Side-chain choices for a minibinder against GldD

The surface that the binder covered on its target, the gliding motility lipoprotein GldD from a Bacteroidota bacterium, combined an extended loop with the edge of a sheet. It offered aromatic rings, prolines and methionines to pack against, and exposed backbone for hydrogen bonding. The binder, 63 residues long, met it with strands of its own. All structures and binding effects described here were computed, and none was measured.

Target sequence: MMRLALVAFVAISLTACTETFTPRPKAFFHIDIPQPQYQRFASDCPFSFNVAQYGFVMGDSSANAEPCWLNVQYPMFNATVHLTYKPIGQEFSFEELQKDSRTLVYKHTIKAQEIMENTINKPDERVYGMLYRLTGDAATSLQFYVTDSTSHYLRGVLYFNQHTDADSIAPVLNHLSDDVLEMVGSLNWK

Starting binder sequence: GEYKVFVNLQKGILFVLVFEDGEVIAKAAVESKKKDEDKEELYEVKTKEEAIKLAKEIIKEYQ

Co-folded model of the target and the binder:
């Protein structure tokens, strides 16, 4: 016997019970990552930049939204870049805005294993700032701010709309990071 | 060529992208009458004309 055969039949429950069930974001498996094409976004807001053609720039509809707060939505990747605009010297000084941006990034340091910083320095366009990549964070992995240091302050955060694990999103994150770098690299103030 | 229509509905907004050989050739975002529905679909079609027609039909269904 029969004891070994009984163990094998109990193990047959393997075939019935475990099928459920790694939920995966549907978009990541159904769509090849497209070639980037960029189009210029411009509006009445005091900035313009290049956006991938599969991205949709939409106003922020939240109750707390201020003028020129925008979401760049990437539905095929279930991701959004949330853009927060502040004029300098009205509600907050430049120094306060810089401090707040650093504080928000480093608030996640407890969760993140590393924070990599890249300086943004484009003096001909008057675009200065910092880009932060966070590894090991489940929620946000790319943040930036850009400013002309005198009038305009723009903060961006890339996040995924659904909870997902970092290894499964890495190719999409790398792709969208290139799109964010294009956005920042093409940015002009008005 | 290869033609695809991507459809996503979240939080009352319907997004539609039309691809030709991996490049976006048309897109739309419209407010959906189906506010509580979430969906995501990818269609493969044989011609550009079929892709554009399908995208328009989907948008009309949700407006």
């Amino acid at each position: 016997m029969m004891r070994l055969a009984l163990v094998a039949f109990v193990a047959i429950s393997l075939t019935a019970c475990t099928e459920t069930f790694t939920p995966r974001p549907k978009a990541f498996f159904h769509i090849d990552i497209p070639q980037p094409q960029y189009q210029r976004f411009a509006s009445d807001c005091p900035f313009s930049f290049n956006v991938a053609q599969y991205g949709f720039v939409m106003g922020d509809s939240s109750a707390n939204a201020e003028p020129c707060w925008l979401n760049v939505q990437y539905p095929m990747f279930n991701a959004t870049v949330h853009l927060t605009y502040k004029p300098i010297g009205q509600e907050f000084s430049f120094e306060e805005l810089q401090k707040d941006s650093r504080t928000l990034v480093y608030k996640h340091t407890i969760k993140a294993q590393e924070i990599m910083e890249n300086t943004i320095n484009k003096p001909d366009e008057r675009v200065y700032g910092m880009l932060y990549r966070l590894t090991g964070d489940a929620a946000t992995s790319l943040q930036f701010y850009v400013t002309d240091s005198t009038s305009h302050y723009l903060r961006g955060v890339l996040y995924f709309n659904q909870h997902t694990d970092a290894d499964s999103i890495a190719p999409v994150l790398n792709h969208l990071s290139d799109d964010v770098l294009e956005m920042v690299g093409s940015l002009n103030w008005k | 060529g290869e033609y695809k229509v991507f459809v996503n509905l979240q939080k009352g907004i319907l997004f539609v992208l039309v691809f030709e050989d991996g490049e976006v050739i048309a897109k739309a975002a419209v407010e959906s009458k189906k506010k509580d529905e979430d969906k995501e679909e990818l269609y493969e079609v044989k011609t550009k004309e079929e892709a554009i027609k399908l995208a328009k039909e989907i948008i009309k269904e949700y407006q």

Each design was made from, and compared with, the best one so far, called the working design.

The first design combined p.Leu17Ile and p.Val45Phe. On the binder's second strand, Leu17 had packed against target Tyr54 and Phe56, while Val45 on the fourth had no steady contact. The variant was predicted to bind about as well as the starting design, which was retained. The pose shifted, but Ile17 kept the same partners, and Phe45 only grazed target Thr20. Leucine and isoleucine are equally sized and nonpolar, so either probably suited those aromatic rings.

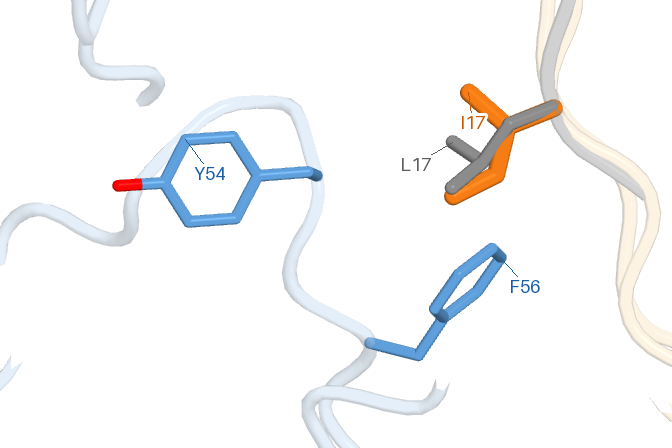
The p.Leu17Ile substitution beside target Tyr54 and Phe56, with the old side chain gray, the new one orange and target residues blue. Each close-up shows one of several predicted models, with close polar atoms joined by dashes; some don't hold up in repeat predictions, and the text doesn't count them.

Next came p.Phe15Val and p.Glu23His. The binder's Phe15, on the second strand, had rested on target Phe56, Met58 and Pro75, and its Glu23, on the third, on target Gln37. Following these substitutions, the binder was predicted to bind far more weakly, and both were dropped. No reliable pose emerged. Valine may have been too short to cover the nonpolar patch under the ring, although the histidine could also have contributed.

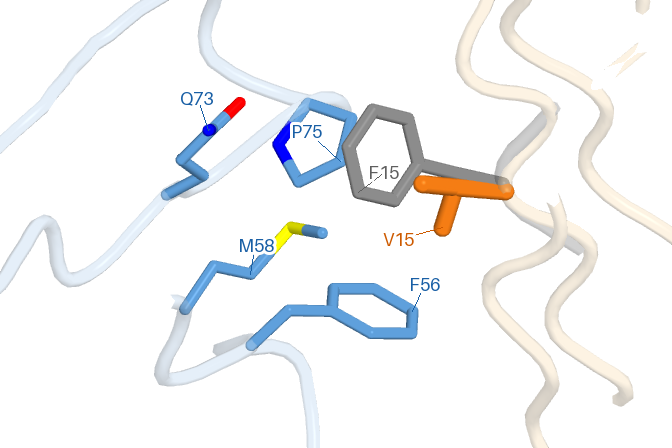
The p.Phe15Val substitution with target Phe56, Met58, Gln73 and Pro75.

Another design carried p.Lys27Asn, p.Ala29Ser and p.Glu40Tyr. On the binder's third strand, Lys27 had hydrogen-bonded to the backbone of target Gln53 and Gly55 and, like binder Ala29, had touched target Phe56. Binder Glu40, on the fourth strand, had lain against target Lys26 and Ala27. The trio appeared severely detrimental to predicted binding and was discarded. The complex could not be modelled with confidence. Asparagine lacks lysine's reach, which offered one possible explanation among the three changes.

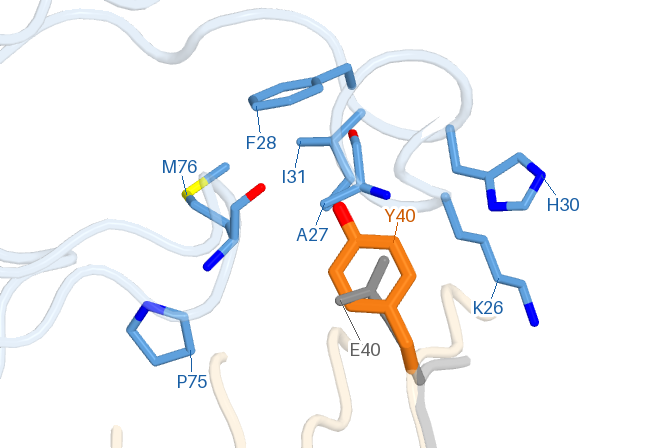
The p.Glu40Tyr substitution near target Lys26, Ala27, His30 and Ile31.

The binder was then altered by p.Asn8Gln, p.Gly22Asn and p.Leu42Ala. Its first-strand Asn8 had packed on target Pro75, its loop residue Gly22 had brushed target Pro34 and Gln35, and its fourth-strand Leu42 had met target Ile31. Its predicted grip was thereby tightened, and this became the working design. In a shifted pose, Gln8 stayed against target Pro75 and hydrogen-bonded to that residue's backbone and to target Asn78. Binder Asn22 bonded to the backbone of target Ile33 and packed on Pro34, while binder Ala42 touched target Phe29 and Ile31. Binder Lys4 also gained a hydrogen bond to the backbone of target His30. Glutamine's extra length and the new loop amide plausibly brought polar groups within reach of partners, and alanine may have allowed a closer approach, but no substitution could be credited alone.

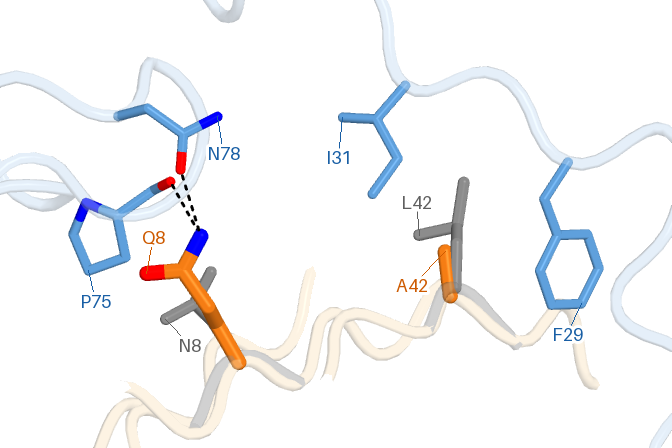
The p.Leu42Ala and p.Asn8Gln substitutions with target Phe29, Ile31, Pro75 and Asn78.

The following design paired p.Phe19Tyr with p.Tyr43Phe. The binder's Phe19, on the second strand, had sat against target Ile31, Pro34 and Met76, while its Tyr43, on the fourth, had skimmed target Arg24 and Phe29. With this pair, the modelled hold on the target loosened greatly, and the working design stood. The binder moved, Tyr19 kept target Ile31 and Met76 but lost Pro34, and Phe43 met target Lys26. The hydroxyl added at position 19 may have fitted poorly among nonpolar neighbors.

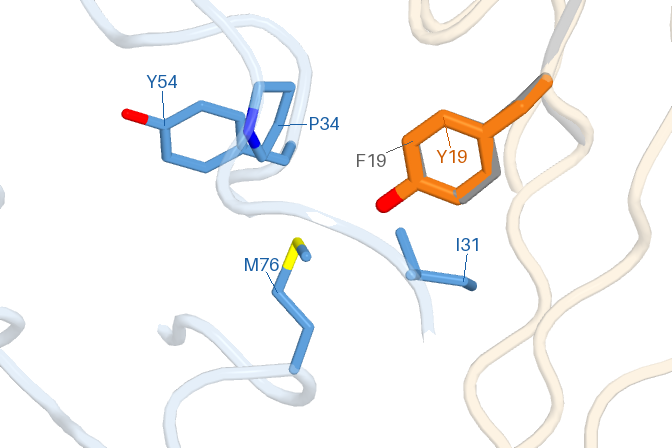
The p.Phe19Tyr substitution with target Ile31, Pro34, Tyr54 and Met76.

Two binder glutamates changed in p.Glu23Lys and p.Glu44Val. The former had touched target Gln37, and the latter, on the fourth strand, target Phe29. This variant was predicted to bind less avidly than the working design and was set aside. Lys23 still reached target Gln37, but Val44 merely grazed target Pro25. As the pose shifted, binder Glu41 gained a salt bridge with target Lys26, and binder Lys4 lost its bond to target His30. The new charge pair apparently did not make up for the lost contacts.

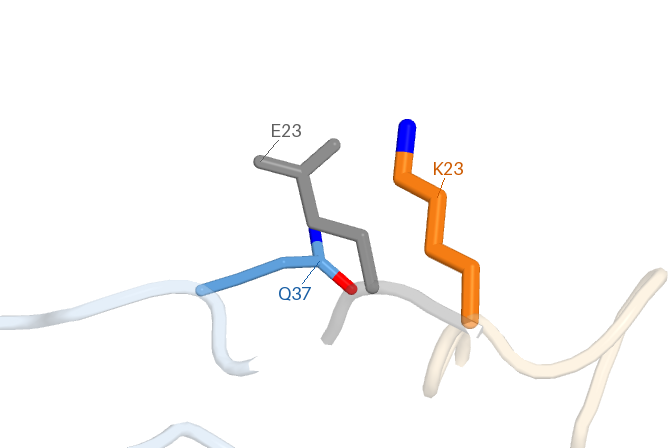
The p.Glu23Lys substitution beside target Gln37.

The substitutions p.Phe15Lys, p.Phe19Leu and p.Glu44Ala came together. Binder Phe15 had covered target Phe56, Met58, Gln73 and Pro75, binder Phe19 had met target Ile31, Pro34 and Met76, and binder Glu44 had touched target Phe29. Afterward the binder was expected to bind much more weakly, so none was kept. There was no trustworthy pose to inspect. Burying lysine's charge on a largely nonpolar patch would be costly, making position 15 a reasonable suspect.

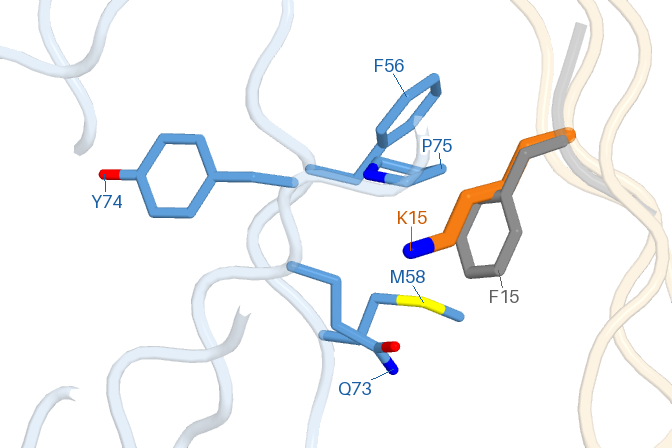
The p.Phe15Lys substitution with target Phe56, Met58, Gln73 and Pro75.

On the third strand, p.Val24Gln accompanied p.Lys27Tyr. Binder Val24 had packed on target Gln53 and Tyr54, beside the backbone of target Gln53 and Gly55 to which binder Lys27 had bonded. The pair appeared highly detrimental to computed binding and was not adopted. The binder's placement became uncertain. Valine favors strands and suits an aromatic neighbor, while a rigid tyrosine probably could not reproduce the bonds made by lysine's flexible, amine-tipped chain. Either change might have mattered.

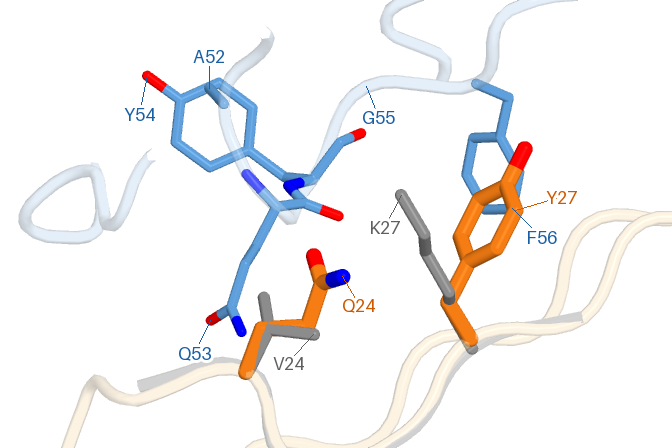
The p.Lys27Tyr and p.Val24Gln substitutions along target Ala52, Gln53, Tyr54, Gly55 and Phe56.

The binder next received p.Lys4Ser, p.Phe15Arg and p.Ala29Glu. Its first-strand Lys4 had bonded to the backbone of target His30, and its Phe15 and Ala29 had both touched target Phe56. Its predicted grip was thereby loosened sharply, and the working design remained. No dependable pose was found. Crowding charged groups around the target's ring may have disrupted packing, and serine may have fallen short of the backbone that lysine had reached.

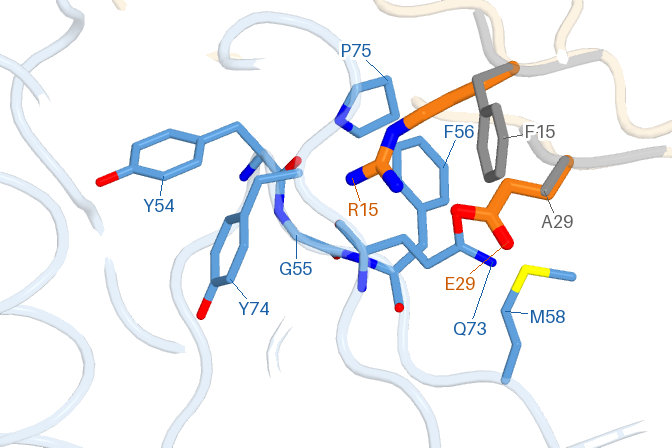
The p.Phe15Arg and p.Ala29Glu substitutions around target Tyr54, Phe56, Met58 and Pro75.

Then came p.Gln10Ser and p.Asn22Phe. Binder Gln10, on the first strand, had lightly touched target Asn78 and Asn161, while binder Asn22 had bonded to the backbone of target Ile33 and packed on Pro34. With these substitutions, the predicted hold loosened markedly, and neither was carried forward. The model gave no convincing arrangement. Phenylalanine's side chain cannot replace an amide's hydrogen bond and may have crowded the loop, though the serine's effect was not separable.

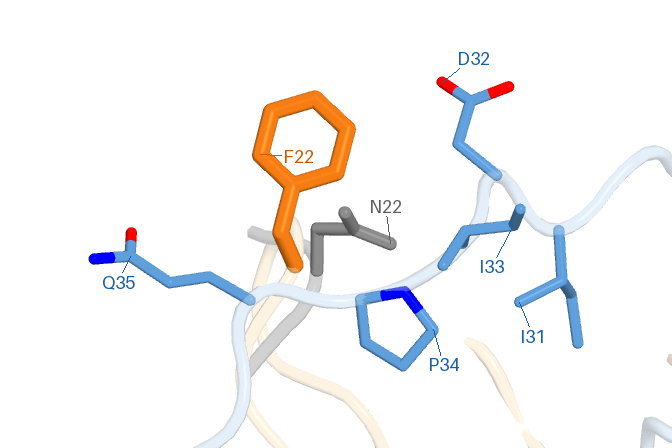
The p.Asn22Phe substitution beside target Asp32, Ile33, Pro34 and Gln35.

A further design joined p.Phe19Leu to p.Tyr43Phe. As before, binder Phe19 had packed on target Ile31, Pro34 and Met76, and binder Tyr43 had only brushed target Arg24 and Phe29. The variant was predicted to bind more avidly and became the working design. Leu19 kept target Pro34 and Met76, while Phe43 packed on target Pro25 and Lys26. In the shifted pose, binder Leu17 reached target Met76, binder Asn22 met target Asp32, and Glu61 on the binder's helix formed a salt bridge with target Arg24. This design differed from the earlier p.Phe19Tyr design only at position 19, so the predictions clearly preferred leucine to tyrosine there, perhaps because a smaller, nonpolar side chain let the binder settle. It also suggested that leucine had not been the main trouble in the p.Phe15Lys design. How the gain divided between Leu19 and Phe43 remained unknown.

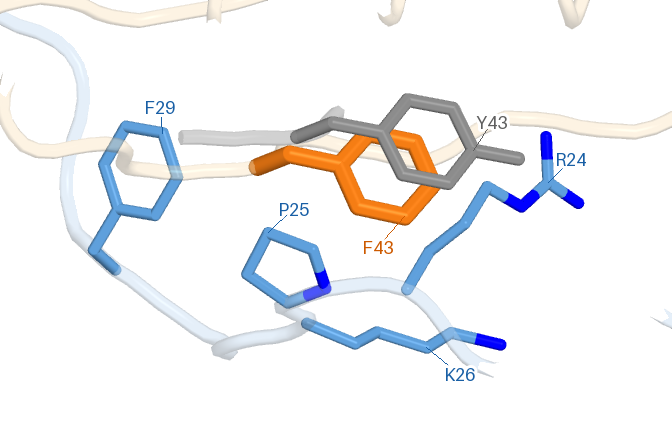
The p.Tyr43Phe substitution with target Arg24, Pro25, Lys26 and Phe29.

Next were p.Lys27Thr and p.Phe43Ala. Binder Lys27 had bonded to the backbone of target Gln53 and Gly55 and leaned on Phe56, and binder Phe43 had covered target Pro25 and Lys26. Following these changes, the binder was predicted to bind far more weakly, and both were dropped. Its position could not be established with confidence. Shortening both side chains probably removed support at separate parts of the interface.

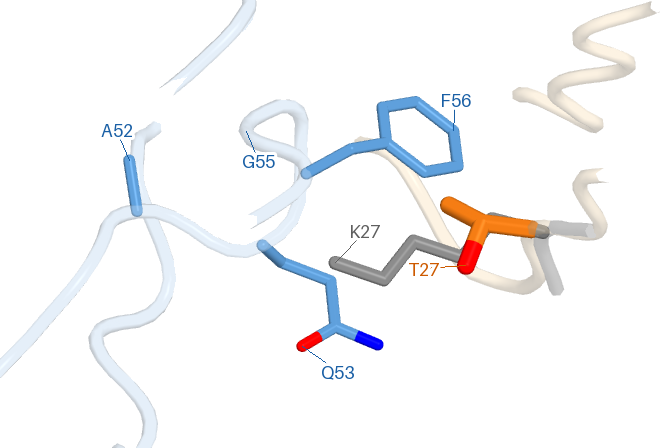
The p.Lys27Thr substitution with target Ala52, Gln53, Gly55 and Phe56.

Another design comprised p.Lys4Asn, p.Glu44Ala and p.Ile58Thr. Binder Lys4 had bonded to the backbone of target His30, binder Glu44 had packed on target Phe29, and Ile58 in the binder's helix had grazed target Arg24. The set appeared strongly detrimental to predicted binding and was discarded. Asn4 and Thr58 had no steady contacts, and Ala44 only brushed target Arg24. The binder's Glu50 and Leu54 met target Phe21 as the pose moved, but its Phe6, Leu17 and Leu19 lost target Ile31, Tyr54 and Pro34, respectively. Losing contacts at the rim may thus have unseated the nonpolar center.

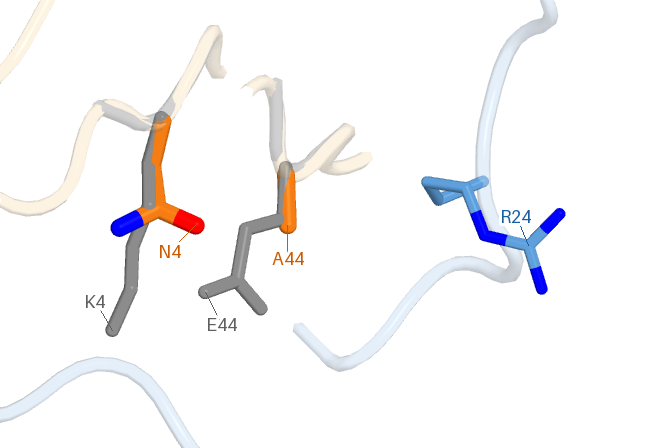
The p.Glu44Ala and p.Lys4Asn substitutions, with target Arg24.

The binder was also altered by p.Phe6Leu, p.Gln10Arg and p.Glu23Ile. Its first-strand Phe6 had packed against target Ile31, Pro75 and Met76, its Gln10 had by now hydrogen-bonded to target Asn161, and its Glu23 had touched target Gln37. Its computed grip was thereby greatly loosened, leaving the working design in place. No pose was reliable. Leucine may have underfilled the space between the target's loops, although either accompanying change could have been responsible.

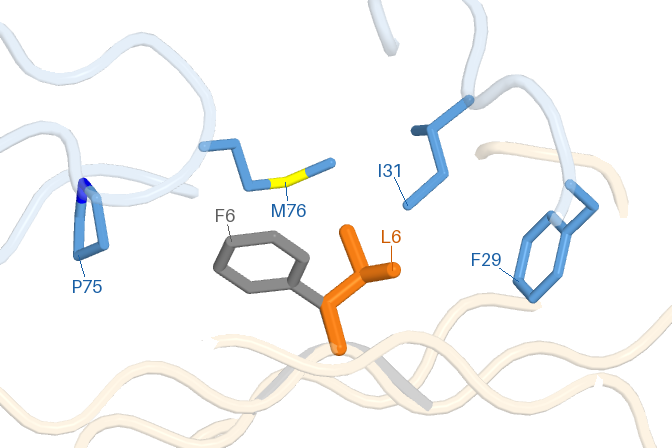
The p.Phe6Leu substitution with target Phe29, Ile31, Pro75 and Met76.

The substitutions p.Leu19Val, p.Glu23Asp and p.Glu61Asp each shortened a side chain. Binder Leu19 had packed on target Pro34 and Met76, binder Glu23 had met target Gln37, and binder Glu61 had paired with target Arg24. With these changes, the predicted hold loosened, and they were not kept. Val19 only skimmed target Met76, Asp23 grazed target Gln35 and Gln37, and Asp61 lost the salt bridge. The shifted pose added packing on target Phe21 and Pro23, but cost binder Gln10 and Asn22 their hydrogen bonds. Keeping the chemical character was apparently insufficient without the reach.

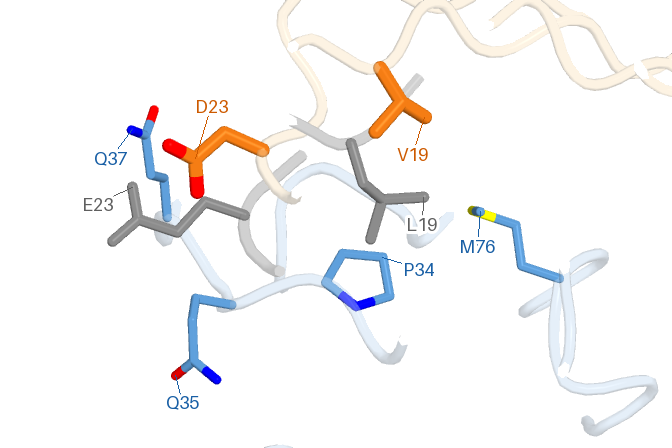
The p.Leu19Val and p.Glu23Asp substitutions with target Pro34, Gln35, Gln37 and Met76.

The substitutions p.Lys4Glu, p.Gln8Met and p.Phe15Leu were made together. Binder Lys4 had bonded to the backbone of target His30, binder Gln8 had bonded to target Pro75 and Asn78, and binder Phe15 had covered the patch around target Phe56. The variant was predicted to bind far less avidly than the working design and was set aside. It yielded no credible pose. Neither glutamate nor methionine could donate the side-chain hydrogen bonds of its predecessor, and leucine offered less surface than a ring, so all three were plausible causes.

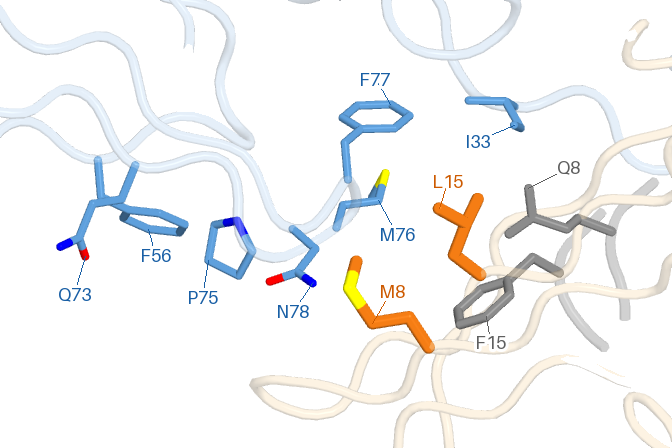
The p.Phe15Leu and p.Gln8Met substitutions with target Phe56, Gln73, Pro75, Met76 and Asn78.

The best design overall carried p.Asn8Gln, p.Phe19Leu, p.Gly22Asn, p.Leu42Ala and p.Tyr43Phe. It was predicted to bind far better than the starting design, and its interface was modelled with confidence.

Final binder sequence: GEYKVFVQLQKGILFVLVLEDNEVIAKAAVESKKKDEDKEEAFEVKTKEEAIKLAKEIIKEYQ

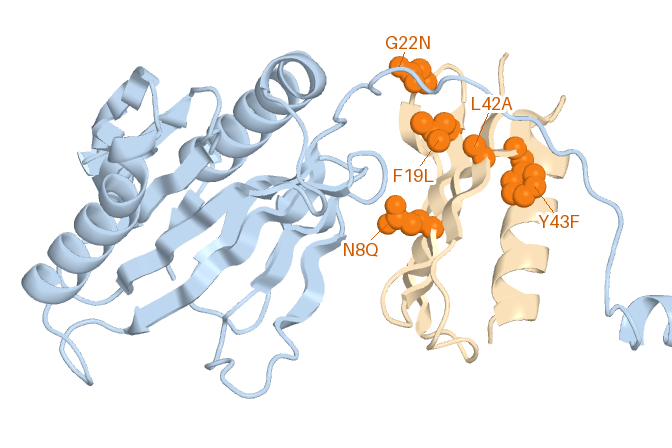
The whole final complex, with the target pale blue, the binder pale orange and side chains differing from the start as orange spheres.

Because substitutions always came in groups, most preferences at single positions remained inferences. The predictions favored a nonpolar center on the binder: Phe6 against target Ile31, Pro75 and Met76, Phe15 over target Phe56, Met58 and Pro75, leucine or isoleucine at 17 against target Tyr54 and Phe56, and Leu19 against target Pro34 and Met76. Binder Val24, Ala29, Ala42, Phe43 and Glu44 extended that packing along the target's sheet edge and loop.

Around this center, the predictions favored polar side chains long enough to meet their partners. The binder's Lys4, Gln8, Asn22 and Lys27 bonded to the target's backbone, its Gln10 reached target Asn161, and its Glu41 and Glu61 paired with target Lys26 and Arg24. The changes to avoid, judging by the designs that contained them, were charge or reduced bulk at binder position 15, tyrosine or valine at 19, and the shortening or removal of side chains that bonded to the target's backbone.